Nanobody against a Bacillus group-specific protein: what each substitution did at the interface

The target here is the group-specific protein from Bacillus, or possibly one domain of it, and the binder is a nanobody (VHH) of 119 residues. Every structure and every verdict on binding below was computed, and nobody has measured any of it.

Target sequence: MIRLMFDNIQVAHQEGAIKNCSLVLEKDVNDFFIPKDLFRNGSTKISKKDLLEWIGCRIFPEHRVDCDKLLKQLDLNKYDPLEIAKKTKVCLVEDAWWLTFSEKDNFRNDTLRGKLGFEEWSNKL

The site combines helix and loop. The helices supply L70, Q73, L74, T88, L112, K115 and L116, and the loops supply F60, V93, G117, F118 and E119. It is mostly a greasy surface, with polar Q73 and charged K115 and E119 among the hydrophobic residues.

Starting nanobody: QVKLQESGGGLVQPGGSLRLSCASSVPISRFNVLGWYRQAPGKQRELVAGITLSGNTEYADSVKGRFTISRDDAKNTVFLQMNSLTTEDTAVYYCNARVPEGYIVNSYWGQGTQVTVSS

Structure prediction before any mutation:
Amino acid sequence: MIRLMFDNIQVAHQEGAIKNCSLVLEKDVNDFFIPKDLFRNGSTKISKKDLLEWIGCRIFPEHRVDCDKLLKQLDLNKYDPLEIAKKTKVCLVEDAWWLTFSEKDNFRNDTLRGKLGFEEWSNKL
Amino acid sequence: QVKLQESGGGLVQPGGSLRLSCASSVPISRFNVLGWYRQAPGKQRELVAGITLSGNTEYADSVKGRFTISRDDAKNTVFLQMNSLTTEDTAVYYCNARVPEGYIVNSYWGQGTQVTVSS
């Protein structure tokens, strides 16, 4: 089950099987935690296509000069967007949105933003 | 080569104050997170305070309201103002800086400065 998180706050969850999954916003989620580049125009449900496009914007591109170095850091042998997303949890350094792919996934241990610590957003909640 | 050097530690009576400084050999604006950690004898190193590039701060519960972290980017220095000290604050205090390189978090430590709170 895929879940969209902001730090430790669940923002959305997977609905449907992985082949045709969609993300559905949680009830009563504070608007601050909703990524507007994913849930556009007030939408509360997004398609697998929209999710894959959003993932693509949050991982490094294959043409990057240091692509091989980044793959090695992630313990990957080839460029595979979904495998990269599973390793990085789709997390950037600039925000605290990420995807869980299992119940064991942890913001502090498994994301770059979490590993840096002292998140800009933790004091505002 | 990143070097962090702490200063300002020493012996102080309970209820007293100290100000720790951490001087960086490079601009501190290059780090995403700067912080102070401490280690008392027989205990694990613990977080005391942190400050982000944007100036947001976070404190351990045990020091909230008594300690203040601040940064002076022009001086390449991070400070820890410690007020209302108790014997429980006795420890070696370490400066830490973190920055990503790709998906690896680089972490740099100072050598530490001793703070002793004793009657």
């Amino acid at each position: 089950m895929i879940r969209l998180m902001f730090d430790n706050i669940q923002v959305a969850h997977q609905e449907g099987a992985i082949k045709n999954c969609s993300l559905v916003l949680e009830k009563d989620v504070n608007d601050f935690f909703i990524p507007k580049d994913l849930f556009r125009n007030g939408s509360t449900k997004i398609s697998k296509k929209d999710l894959l496009e959003w993932i693509g914007c949050r991982i490094f591109p294959e043409h990057r000069v240091d692509c091989d170095k980044l793959l090695k850091q992630l313990d990957l042998n080839k460029y595979d967007p979904l495998e990269i997303a599973k390793k990085t949890k789709v997390c950037l350094v600039e925000d605290a949105w990420w995807l869980t792919f299992s119940e064991k996934d942890n913001f502090r241990n498994d994301t770059l933003r979490g590993k840096l610590g002292f998140e800009e957003w933790s004091n505002k909640l | 080569q990143v070097k962090l050097q702490e200063s300002g530690g020493g012996l102080v009576q309970p209820g007293g104050s100290l100000r720790l400084s951490c001087a960086s050999s490079v601009p501190i604006s290059r780090f995403n997170v700067l912080g102070w950690y401490r280690q008392a004898p027989g205990k694990q190193r613990e977080l005391v305070a942190g400050i982000t590039l944007s100036g947001n701060t976070e404190y351990a519960d045990s020091v909230k309201g008594r300690f203040t972290i601040s940064r002076d980017d022009a001086k390449n220095t991070v400070f820890l103002q410690m007020n209302s000290l108790t014997t429980e604050d006795t420890a070696v205090y370490y400066c830490n800086a973190r920055v990503p390189e790709g998906y690896i978090v680089n972490s740099y430590w100072g050598q530490g400065t001793q703070v002793t709170v004793s009657s």

In the starting model, CDR3 did most of the work. The binder's Y103 sat among the target's F60, L70, L74, T88 and L112, and its backbone hydrogen-bonded to Q73. E101 formed a salt bridge with K69 and a backbone hydrogen bond to Q73. R98 reached the backbone of L116 with its side chain, P100 lay against L112 and L116, I104 against Q73, and V105 against K115 and L116. Elsewhere, V33 in CDR1 touched L116 and F118, while L47 in the framework and E58 in CDR2 both rested on F118.

The first mutant carried one CDR2 substitution, T52V. The binder's T52 had no lasting contact with the target, so this put a greasy side chain where a small polar one had been idle. Predicted affinity was essentially unchanged, and the starting design was kept. V52 made only light contact with the target's F118 and E119, which may be too little to matter.

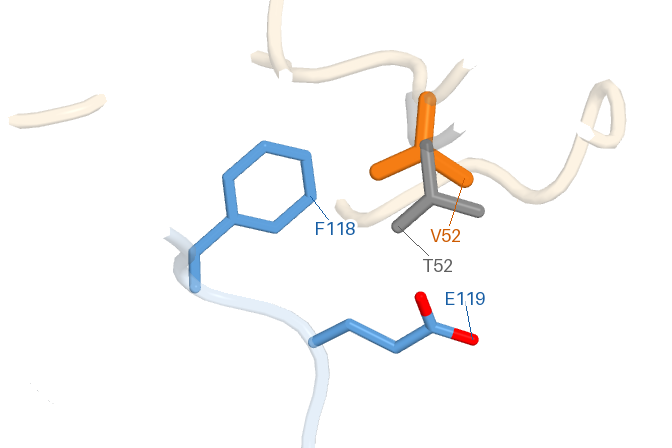
Close-up of T52V, with the old side chain in gray, the new one in orange and the target's F118 and E119 in blue. Throughout, dashed lines are the polar contacts of just the one model drawn; the text follows the consensus of the predictions, so the two can differ.

The next mutant brought T52V back along with three more substitutions: E58N, P100A and Y103Q. In the binder, E58 had rested on F118, P100 on L112 and L116, and Y103 in the greasy cluster described above. This combination is predicted to bind better, and it became the best design so far. V52 now packed against F118 and W121. N58 hydrogen-bonded to K124 and to the backbone of E120, and also touched W121. A100 kept its predecessor's contacts. Q103 held on to F60, L70, L74 and the backbone bond to Q73, but gave up T88 and L112. The E101 salt bridge with K69 and the L47 contact with F118 were lost. One plausible contributor is the removal of E58's negative charge near the target's acidic E119 and E120, but the four changes came together and none can be credited alone.

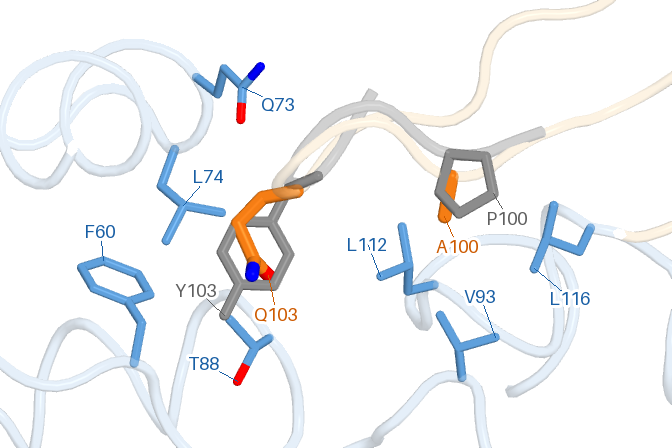
Close-up of Y103Q and P100A, with the target's F60, Q73, L74, T88, V93, L112 and L116.

Q103I then tested the new glutamine by itself. Q103 was touching F60, L70 and L74, with its backbone bonded to Q73, and isoleucine would seem at home beside such greasy neighbors. Computed binding went down by a large margin, so Q103 stayed. I103 kept the backbone bond and touched Q73 and L74, but lost F60 and L70. The likely reason is size: isoleucine's side chain is shorter than glutamine's and may not reach as far across the pocket.

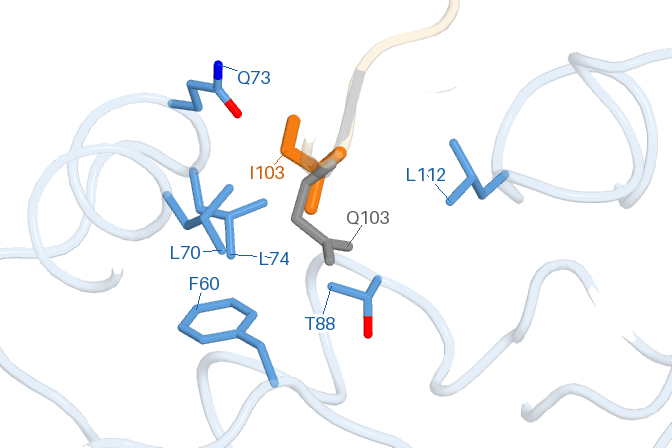
Close-up of Q103I, with the target's F60, L70, Q73, L74, T88 and L112.

N58W swapped a small polar side chain in CDR2 for a large aromatic one. N58 had been hydrogen-bonded to K124 and the E120 backbone and had touched W121. Predicted affinity barely moved, and the best design so far was left as it was. W58 lay against E119 and E120 instead, and the binder's L47 regained F118. The extra aromatic surface may simply have made up for the lost hydrogen bonds.

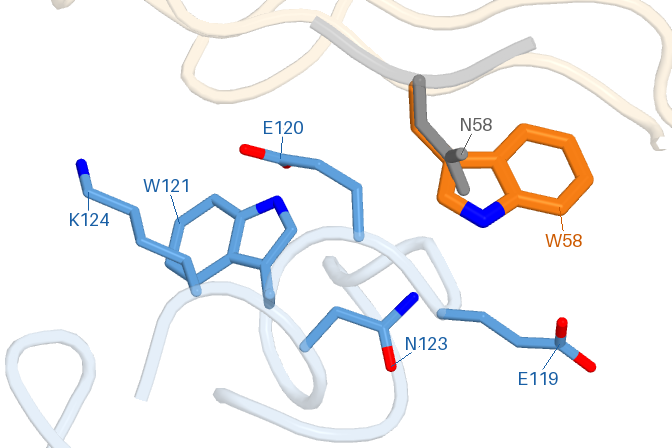
Close-up of N58W, with the target's E119, E120, W121, N123 and K124.

R98H came next, in CDR3. R98 packed on L116 and hydrogen-bonded to that residue's backbone through its side chain. The mutant is predicted to bind worse, and R98 was retained. The contacts don't explain this, since H98 made the same ones and L47 even recovered F118. Histidine is shorter and much less reliably charged than arginine, which may be what counted.

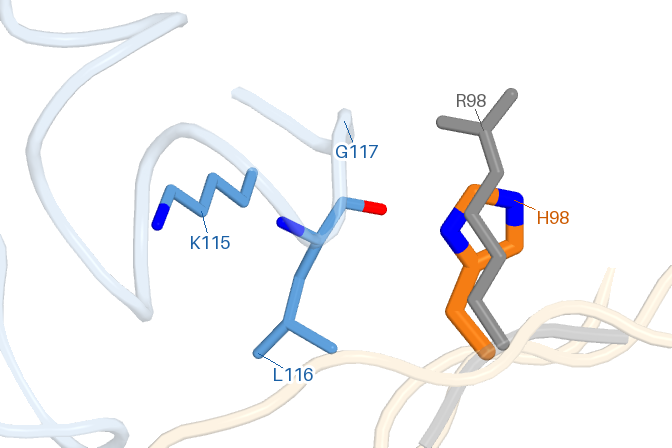
Close-up of R98H, with the target's K115, L116 and G117.

Another mutant combined I51K, V52F, T57P and E101P. Before the change, I51 only grazed W121, V52 packed on F118 and W121, and T57 and E101 made backbone hydrogen bonds to K124 and Q73 respectively. Predicted affinity fell drastically, and all four substitutions were dropped. The model could not place this nanobody with any confidence, so there are no new contacts to read. Proline restricts the backbone, and two prolines landed where the backbone was bonding to the target, which may have hurt. The set doesn't show which change was to blame.

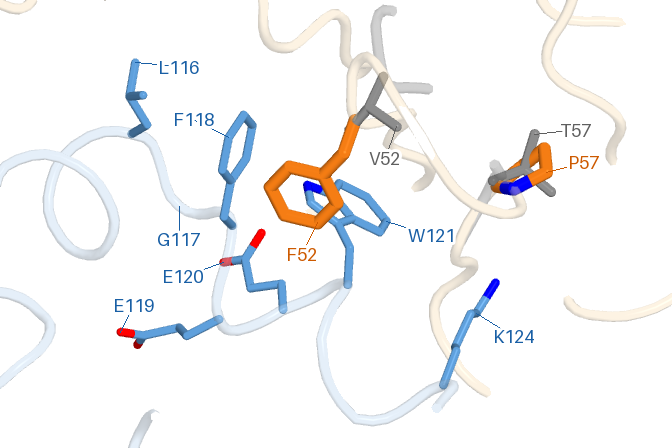
Close-up of V52F and T57P, laid onto the earlier design's pose, with the target's L116, G117, F118, E119, E120, W121 and K124.

N58F returned to position 58 with a smaller aromatic than tryptophan, again at the expense of N58's hydrogen bonds to K124 and the E120 backbone. Computed binding came out level with the best design so far, which kept its asparagine. F58 settled on F118 and E119. As with tryptophan, aromatic contact probably offset the lost polar ones.

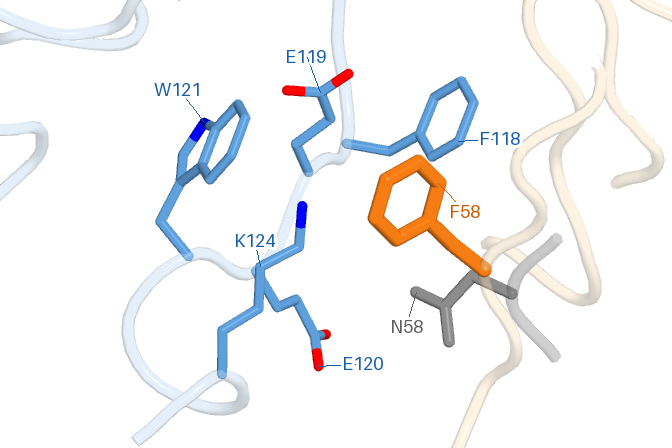
Close-up of N58F, with the target's F118, E119, E120, W121 and K124.

The following mutant rewrote much of CDR3 with V99S, G102L, Q103L and I104S. V99 had only brushed L116, G102 had lightly touched L70, Q73 and L112, Q103 had its usual contacts, and I104 had packed on Q73. The combination is predicted to bind worse and was not carried forward. L102 took over F60 and L70 and also met Q73 and L74, while L103 shifted to L74 and T88, with its backbone now bonded to K115. S104 merely grazed L112, and E101 lost its bond to Q73. The added bulk at 102 may have pushed the loop out of place, though the four effects can't be separated.

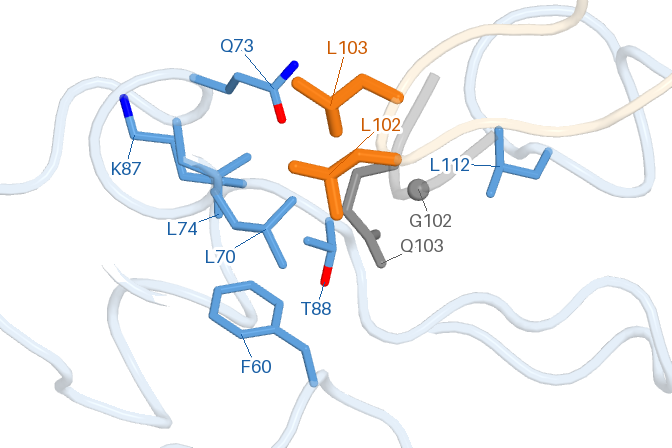
Close-up of Q103L and G102L, with the target's F60, L70, Q73, L74, K87, T88 and L112.

V52I, N58G, Y59F and G102L were then tried together. V52 had packed on F118 and W121, N58 had its hydrogen bonds to K124 and the E120 backbone, Y59 touched nothing steadily, and G102 made only light contact. Predicted affinity went down, and the best design so far stood. I52 kept F118 but not W121, G58 and F59 had no lasting contact, and L102 packed on K69, L70 and Q73. E101 again lost its bond to Q73, and Q103 lost F60. Glycine has no side chain to replace what asparagine did, which is one possible cause among several.

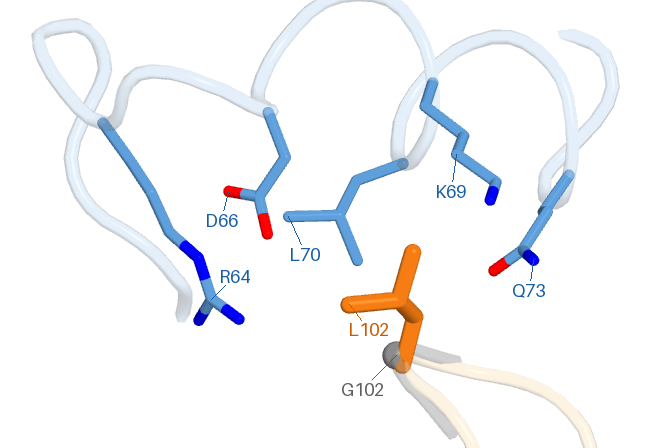
Close-up of G102L, with the target's R64, D66, K69, L70 and Q73.

A further combination was N32Q, T57L, R98V and E101T. The binder's N32 packed on L116, T57 and E101 made their backbone hydrogen bonds, and R98 held the L116 backbone. This mutant is predicted to bind far worse, so none of it was kept. No trustworthy placement came out of the model. Valine can't make the side-chain hydrogen bond that arginine made, a likely part of the loss, but the other three changes may share it.

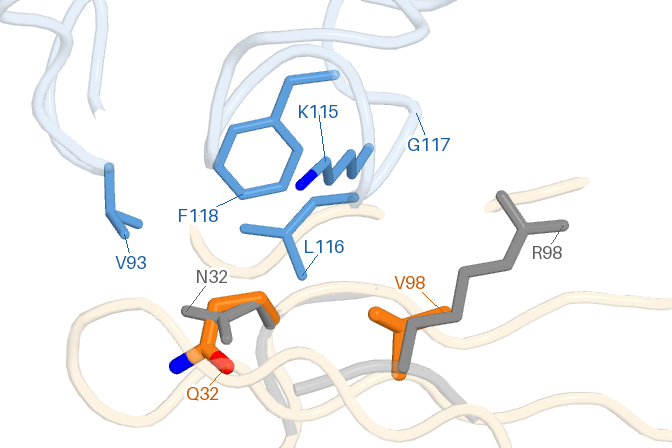
Close-up of R98V and N32Q, laid onto the earlier design's pose, with the target's V93, K115, L116, G117 and F118.

I104P was a single substitution at a residue that packed on Q73. Computed binding dropped sharply, and I104 remained. The pose was too uncertain to show what P104 touched. Proline's rigidity probably disturbed the shape of CDR3 here.

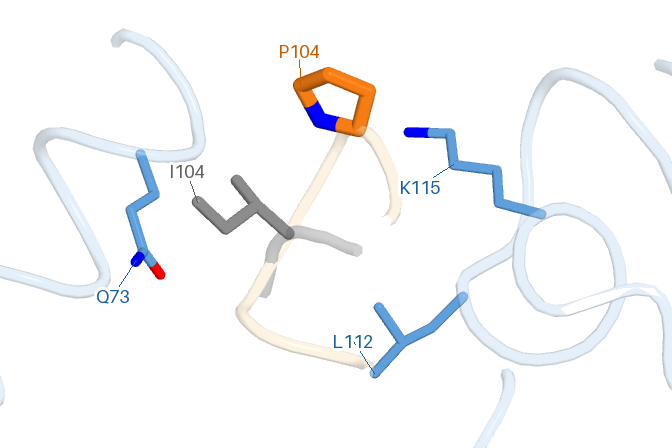
Close-up of I104P, laid onto the earlier design's pose, with the target's Q73, L112 and K115.

Next came N32K, V52I, G102R and I104V in one mutant. N32 had packed on L116, V52 on F118 and W121, and I104 on Q73, with G102 making light contact. Predicted affinity was much lower, and the best design so far was unchanged. Once more there was no reliable pose. G102R may have brought a positive charge close to the target's K69, but that is a guess within a group of four.

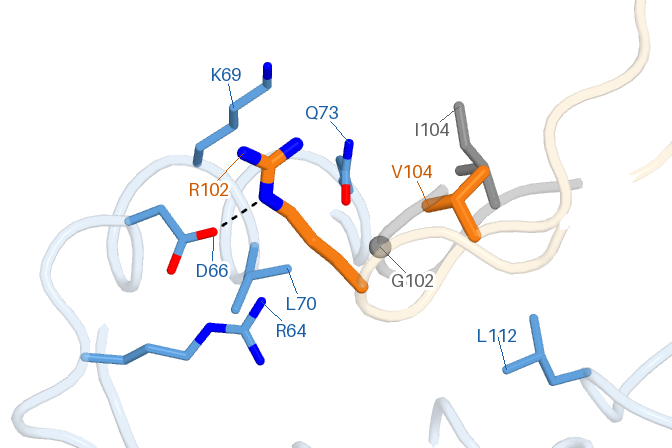
Close-up of G102R and I104V, with the target's R64, D66, K69, L70, Q73 and L112.

R98Y tested the arginine alone again, this time against a large aromatic. R98 was still packing on L116 and hydrogen-bonding to its backbone. The tyrosine mutant is predicted to bind far worse, and R98 stayed. The model gave no dependable contacts for Y98. Tyrosine has size but lacks arginine's positive charge, which fits the histidine result too.

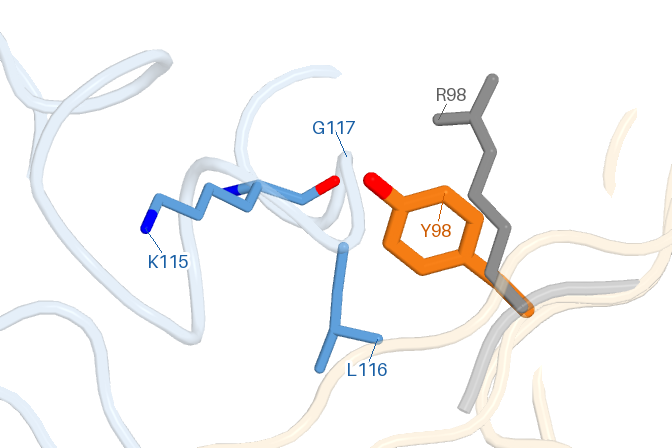
Close-up of R98Y, laid onto the earlier design's pose, with the target's K115, L116 and G117.

V105N replaced a greasy residue that packed on K115 and L116 with a polar one of similar size. Here too the computed binding was far weaker, and V105 was kept. No confident placement was left to inspect. Putting a polar amide against leucine is the probable problem.

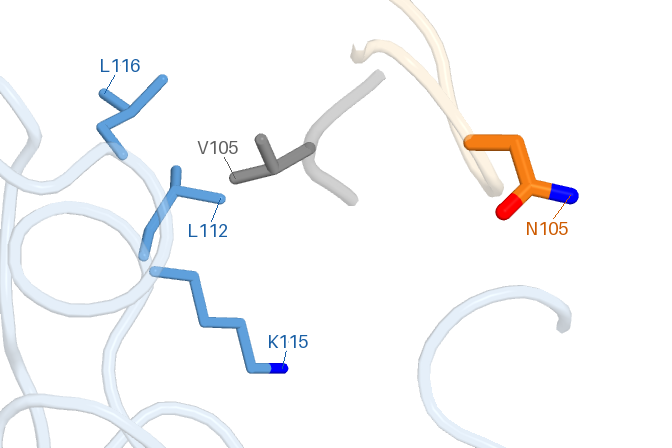
Close-up of V105N, laid onto the earlier design's pose, with the target's L112, K115 and L116.

G50I went into CDR2, where G50 had only grazed W121. Predicted affinity rose, and the substitution was carried forward as part of the new best design so far. I50 made just light contact with G117 and E119, so direct contact hardly explains the gain. Isoleucine is bulkier and less flexible than glycine, and it may have steadied the loop.

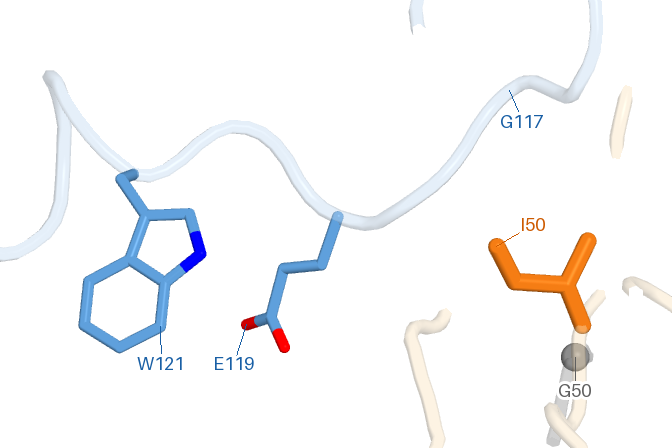
Close-up of G50I, with the target's G117, E119 and W121.

That mutant is the overall best. It differs from the start by G50I, T52V, E58N, P100A and Y103Q, and it is predicted to bind far better than the start, with moderate confidence in the modelled interface.

Final nanobody: QVKLQESGGGLVQPGGSLRLSCASSVPISRFNVLGWYRQAPGKQRELVAIIVLSGNTNYADSVKGRFTISRDDAKNTVFLQMNSLTTEDTAVYYCNARVAEGQIVNSYWGQGTQVTVSS

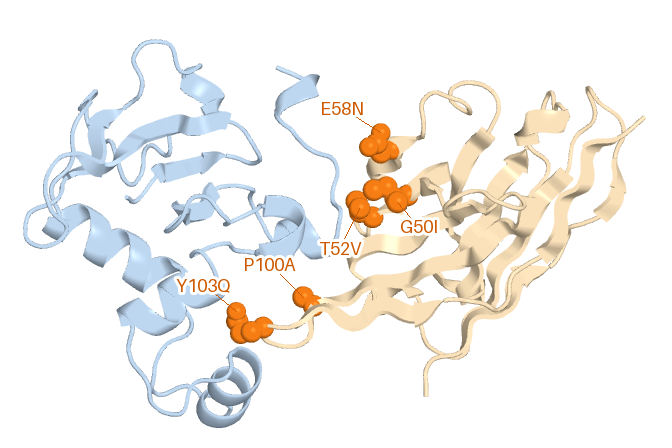
The whole final complex, with the target in pale blue, the binder in pale orange and the side chains that differ from the start as orange spheres.

What does this target want from a binder? The predictions favor a CDR3 that holds the L116 and Q73 region closely. Position 98 should be arginine: histidine was worse and tyrosine far worse, each alone, and valine failed within a group. Position 105 should be greasy, since asparagine alone was very costly. Position 103 favors glutamine over isoleucine, and leucine did no better in its group. Position 104 should avoid proline, and isoleucine against Q73 is the safe choice. E101 is worth keeping for its backbone bond to Q73, and G102 is best left small, though the evidence on both comes only from combined changes.

CDR1 and CDR2 cover L116 and F118. N32 and V33 pack there in the final model, and V52 suits F118, although valine at 52 made no difference by itself. Position 58 is forgiving: asparagine, tryptophan and phenylalanine came out level, so a neutral side chain with some substance seems enough. Isoleucine at 50 helped for reasons the contacts don't show. Above all, the predictions warn against proline in CDR3 and against polar side chains facing L116 at position 105.